# Side-chain replacements in a nanobody directed at a calcium-binding protein

The target is a calcium-binding protein, or possibly one domain of it. The site of interest combines strands bearing aromatic and charged residues with neighbouring, largely acidic loops.

Target sequence: MTERDEEREERIKMEIIVDAYTQDEQAMGWHIYLEEMMDFPFEVRCIDEQEVSPLEEGETVRVIGKPSSEPSLRQQFVTIEWNDREFGVPLSQLEPVEASADTEQAVADWHYWLER

Starting nanobody: QVQLQESGGGLVAAGGSLRLSCAASGNTDDIVVYGWYRQAPGKERELVASIFETGPTGYADSVKGRFTISRDNAKNTVYLAMASLKPEDTAVYYCAAISADSGEFFFLGESNFAYWGQGTQVTVSS

Co-folded model of the target and the binder:
Amino acid sequence: MTERDEEREERIKMEIIVDAYTQDEQAMGWHIYLEEMMDFPFEVRCIDEQEVSPLEEGETVRVIGKPSSEPSLRQQFVTIEWNDREFGVPLSQLEPVEASADTEQAVADWHYWLER
Amino acid sequence: QVQLQESGGGLVAAGGSLRLSCAASGNTDDIVVYGWYRQAPGKERELVASIFETGPTGYADSVKGRFTISRDNAKNTVYLAMASLKPEDTAVYYCAAISADSGEFFFLGESNFAYWGQGTQVTVSS
């Protein structure tokens, strides 16, 4: 039996997707929360290789922000510096490296949401 | 302006191999990603492999270990080597590309690919 994290569940329900009735409203709630809570810039490590991203597992890169809009209702993207370029990669493939408490909470909340 | 032309499709028995080619012409210097999409009858198009200008590659879970994307810069050609083919791989395969001049740059969506080939049919018989 898998226990739920009650504090995180409450935060998601009451802060992140409050009054969001559709998938696109929920995605907007997540976008706003993540952009506001993450303290840019911060370093991350890639934990999952994906066809939509150039990152290899174990690679460390610098997150510098979020895109102005999300390209997907099911994914949240962050903007990284990579090989002298800036582009968006899925937050789902990333894990913070020594980031602020607010940043680590936000990223952990997103990972928790994806696993539900 | 970039033009993409696929070739190498055909009929192959299950377990067999094919190599698709995508010849790129025009102003290819601004291309940052090449991708191979496929669309089976009645299904949505899906990205199966990508290769970035700097070398890194990505693969969908359904083709990992069986497909290999590569690029020959001298020929401006991208390849998809397909091995251990299954009937489920039957689809029209499209070459597509993302340009650096496309505004905000995301690797997720079909809409970020500005250039598309006409497609080449791959049919895997059981």

Numbering is sequential along each chain and follows no antibody scheme. All structures here are computed, so every effect on binding is a prediction, not a measurement.

Initially, binder L47, S50 and L108 meet the target loop at E51 and V52, while binder F52 and P56 rest on target P54. Binder E53 forms a salt bridge with target R85, and binder F105 lies against target F87.

## 1. Trial E53Q

Next to the running best, the E53Q variant is predicted to bind the target less well. Glutamine keeps the size of this CDR2 glutamate but lacks the charge that pairs with target R85. The variant cannot be placed reliably, though losing the salt bridge is a plausible cause. E53 stays.

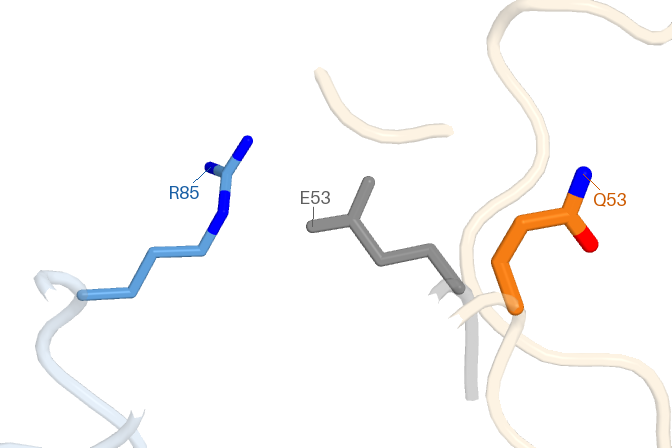
E53Q beside target R85, with the old side chain gray, the new one orange and target residues blue. Each close-up shows one of several predicted models, with close polar atoms joined by dashes; the text goes by what most predictions agree on, which may be fewer bonds.

## 2. Trial V32S and F106Y

With V32S and F106Y applied, binding is presumably reduced. Binder V32, in CDR1, only grazes target R85, as F106, in CDR3, does target G88. Both replacements add a hydroxyl, but the resulting pose is uncertain and neither can be blamed individually. Both are dropped.

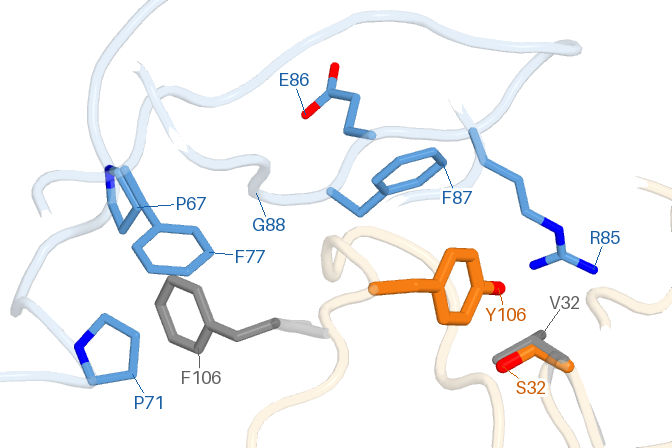
V32S and F106Y laid onto the earlier pose, near target R85, F87 and G88.

## 3. Trial F105V and F107S

Against the running best, F105V with F107S likely ties on binding. In CDR3, F105 rests on target F87, and F107 brushes target F87 and G88. The variant has no dependable pose, so why removing both rings costs so little is unexplained. Neither replacement is kept.

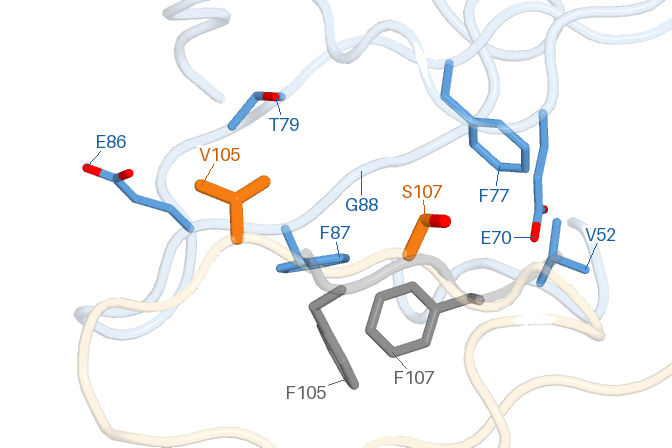
F105V and F107S near target F77, F87 and G88.

## 4. Trial P56Y

For the P56Y variant, the predicted result is a loss of binding relative to the running best. This CDR2 proline sits against target P54. Tyrosine is bulkier and frees the backbone, either of which could disturb the fit, although its placement is unresolved. The proline remains.

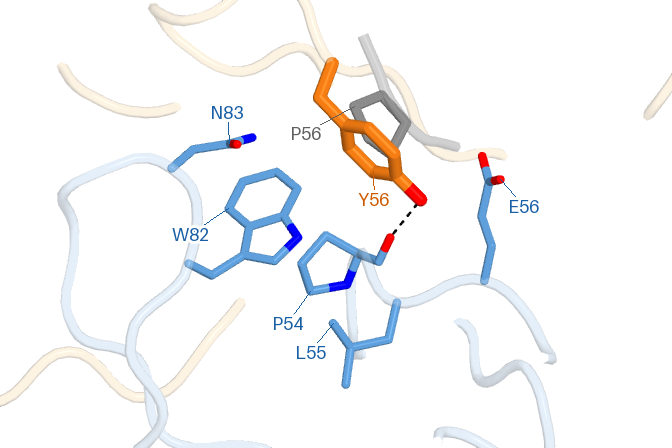
P56Y near target P54 and W82.

## 5. Trial F52E

Next to the running best, the F52E variant is expected to bind more weakly. The CDR2 ring lies on target S53 and P54, where a carboxylate would probably substitute poorly for its broad nonpolar face. No trustworthy pose emerges, and F52 is retained.

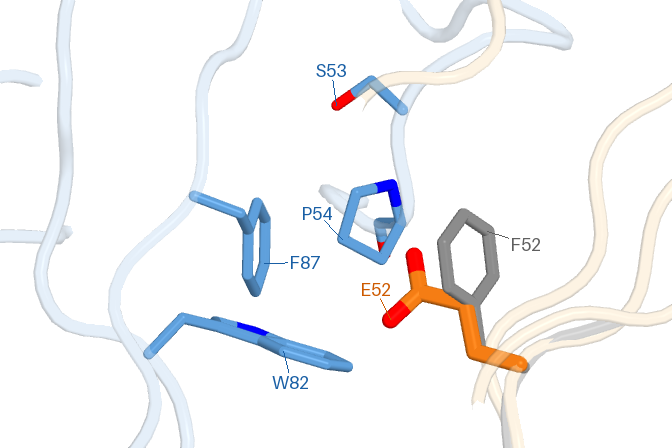
F52E laid onto the earlier pose, near target S53, P54, W82 and F87.

## 6. Trial E104Y

With E104Y applied, binding is presumably maintained. This CDR3 glutamate has no stable partner on the target, and the tyrosine variant cannot be positioned with confidence. Exchanging the charge for a ring offers no evident benefit and is not adopted.

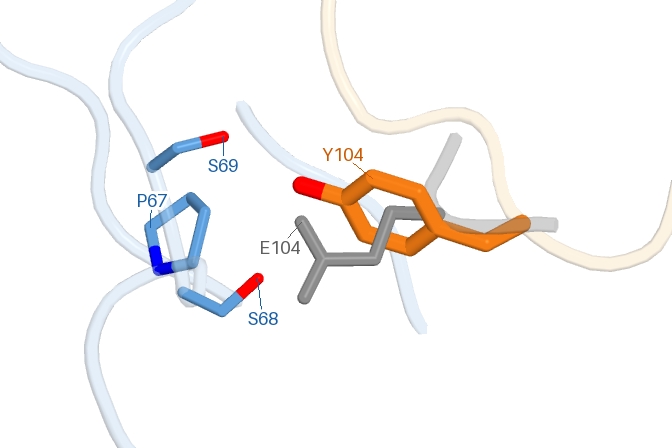
E104Y laid onto the earlier pose, near target P67, S68 and S69.

## 7. Trial T54N and E104N

Against the running best, T54N with E104N likely wins on binding by a wide margin. In CDR2, T54 merely skims target W82 and N83, whereas asparagine packs against both and hydrogen-bonds to N83. Unlike the unengaged glutamate, binder N104 hydrogen-bonds to target R85 and the D84 backbone, lies against R85, and pairs backbone to backbone with target E86.

Neutral amides can both donate and accept hydrogen bonds, which may suit this mixed-charge surface. Binder V32, E53 and F105 also gain contacts. The credit cannot be divided, and both replacements enter the running best.

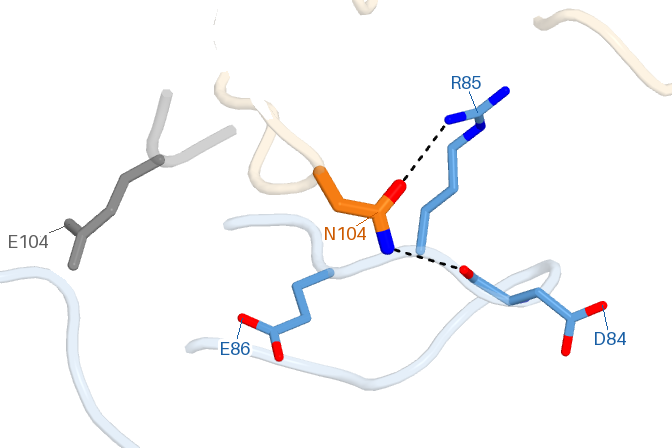
E104N beside target D84, R85 and E86, with the old binder laid onto the new pose.

## 8. Trial F106I and F107S

For F106I with F107S, the computed result is a large loss of binding. Binder I106 preserves the backbone hydrogen bonds to target E86 and G88 and the contact with F87, but gives up packing against R85. Binder F107 by now covers target P71, F77 and G88, of which serine reaches only G88. Binder N104 also loses contacts with target D84 and R85. The smaller side chains probably cover too little surface, and the pair is discarded.

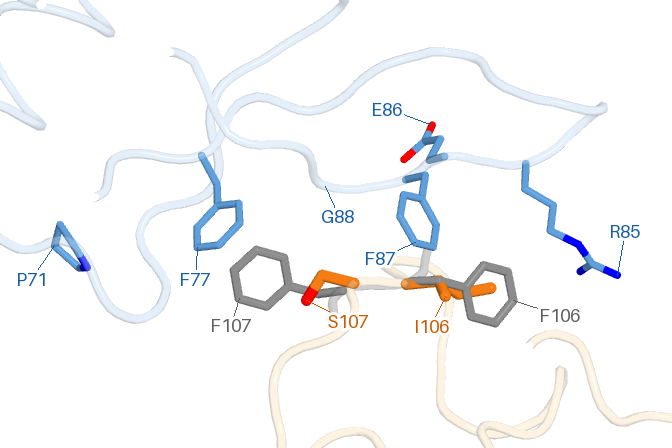
F106I and F107S near target P71, F77, R85, F87 and G88.

## 9. Trial F107Q

Next to the running best, the F107Q variant is predicted to bind better. Glutamine relinquishes target P71 but still lies against F77 and G88, and adds a hydrogen bond to target S69. Its length and polar tip appear to suit this border between ring and loop. Binder N104 loses the same contacts as in trial 8, so that loss need not be damaging. Q107 is carried forward.

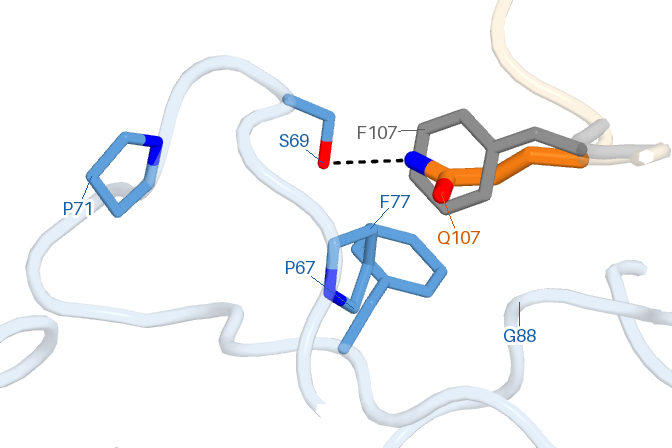
F107Q near target S69, P71, F77 and G88.

## 10. Trial F52T

With F52T applied, binding is presumably much reduced. In the running best, the binder's ring spans target S53, P54, W82 and F87. The variant's pose is unreliable, but threonine is likely too small to fill this space. Together with F52E, this argues for the ring, which stays.

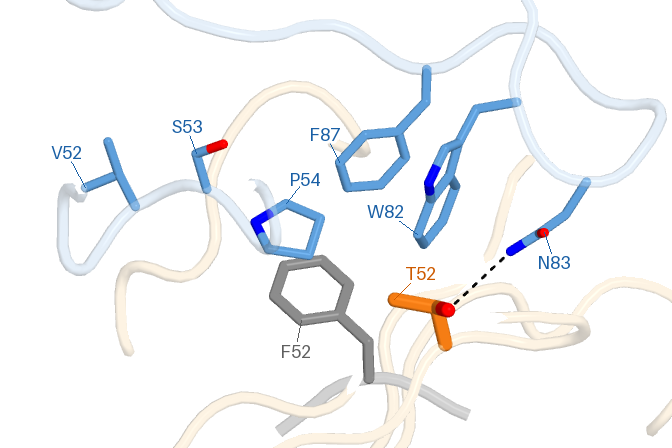
F52T near target S53, P54, W82 and F87.

## 11. Trial G58M and L108Q

Against the running best, G58M with L108Q likely loses heavily on binding. In CDR2, G58 lightly meets target Q50 and E51, while L108, in CDR3, nestles against target V52 and F87. Methionine may crowd the loop, or glutamine may weaken a hydrophobic contact, but no settled pose distinguishes these possibilities. Neither is retained.

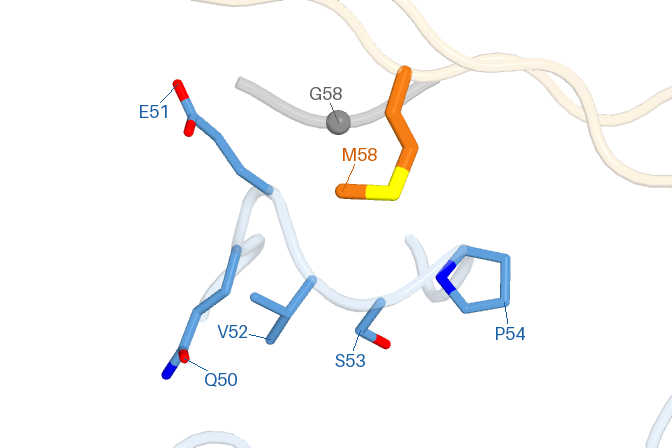
G58M near target Q50, E51 and V52.

## 12. Trial P56T

For the P56T variant, predicted binding is on a par with the running best. Threonine rests on target P54 and W82, as proline does. Binder N104 regains contacts, while binder V32 and E53 lose some. Given the result with tyrosine, compactness may matter more here than proline's rigidity. P56 is kept.

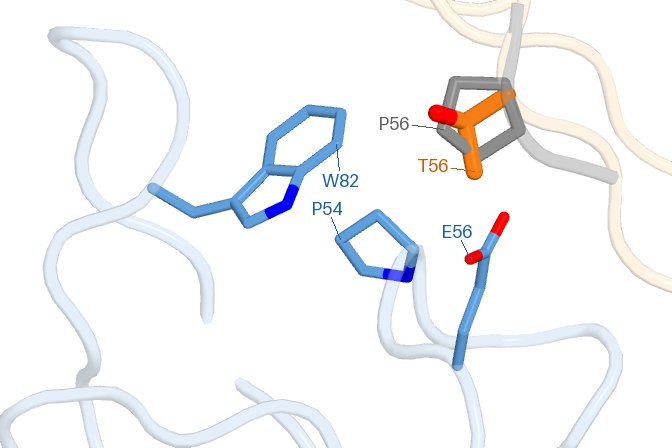
P56T near target P54 and W82.

## 13. Trial Y59R and L108Y

Next to the running best, the Y59R and L108Y variant is expected to bind far more weakly. CDR2 position 59 remains marginal, with arginine only grazing target E51 and forming no salt bridge. Binder Y108 keeps target V52 but exchanges F87 for F77. These modest shifts do not explain so large a loss, and both replacements are dropped.

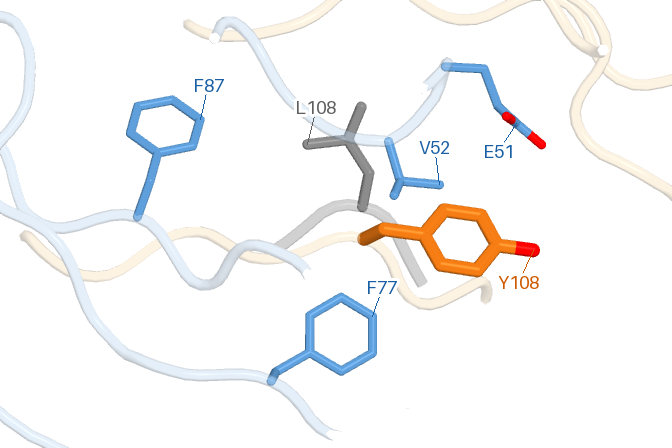
L108Y near target V52, F77 and F87.

## 14. Trial V32P and S50K

With V32P and S50K applied, binding presumably falls sharply. Binder P32 retains target R85 but loses F87, and K50, in CDR2, hydrogen-bonds to the target E51 backbone just as serine does. Binder N104 regains a bond to target R85, but binder V33, L47 and F52 lose packing against target F87, V52 and S53, respectively. A constrained backbone or the long lysine may unsettle these neighbours. The pair is set aside.

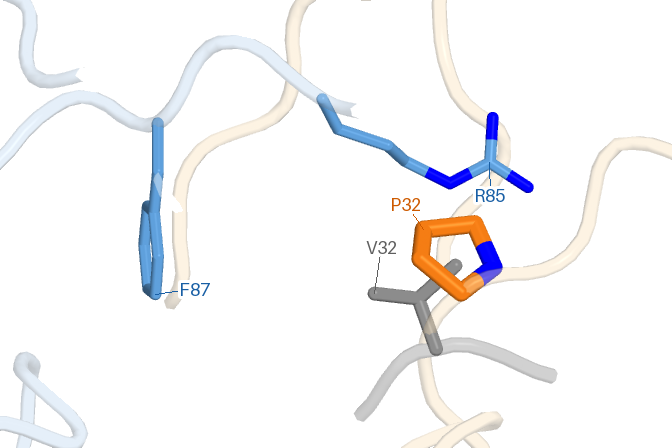
V32P near target R85 and F87.

## 15. Trial G109L

Against the running best, G109L likely wins on binding. This CDR3 glycine makes no lasting contact, whereas leucine reaches target E70 and F77, plausibly extending the nonpolar cover over the ring. Binder N104 recovers its contacts with target D84 and R85, although binder V33 leaves target F87. L109 is adopted.

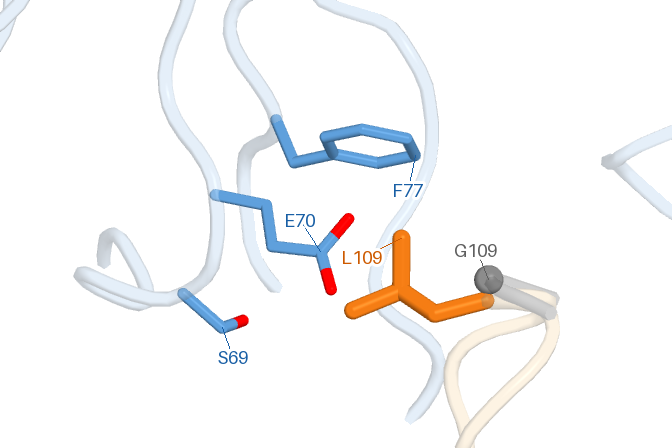
G109L near target S69, E70 and F77.

## What the predictions favor

The best design overall carries T54N, E104N, F107Q and G109L. It has a confidently modelled interface and is predicted to bind far better than the starting nanobody.

Final nanobody: QVQLQESGGGLVAAGGSLRLSCAASGNTDDIVVYGWYRQAPGKERELVASIFENGPTGYADSVKGRFTISRDNAKNTVYLAMASLKPEDTAVYYCAAISADSGNFFQLLESNFAYWGQGTQVTVSS

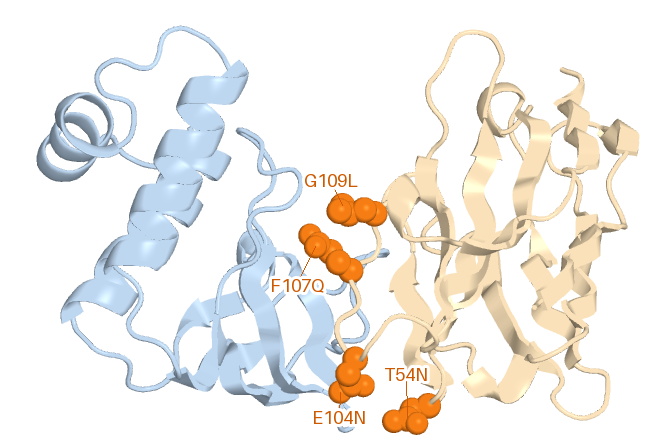
The final complex, with the target pale blue, the binder pale orange and side chains that differ from the start as orange spheres.

The predictions favor nonpolar cover over the target's aromatic residues, bordered by polar contacts. In CDR2, this means a ring at position 52 against target P54, W82 and F87, a compact residue at 56, and an acid at 53 for target R85. Asparagines at binder 54 and 104, favored as a pair, engage target N83 through E86.

In CDR3, the backbone at 104 and 106 pairs with target E86 and G88, while F105 and F106 cover target F87. A long polar side chain at binder 107 reaches target S69, and leucines at 108 and 109 meet target V52 and F77.

The predictions disfavor neutralizing binder E53, replacing F52 with a small or acidic residue, and placing a bulky ring at 56. Shrinking binder 106 and 107 together is also unfavorable. Replacements at binder 32, 50, 58, 59 and 108 lose only in pairs, so their individual requirements remain uncertain.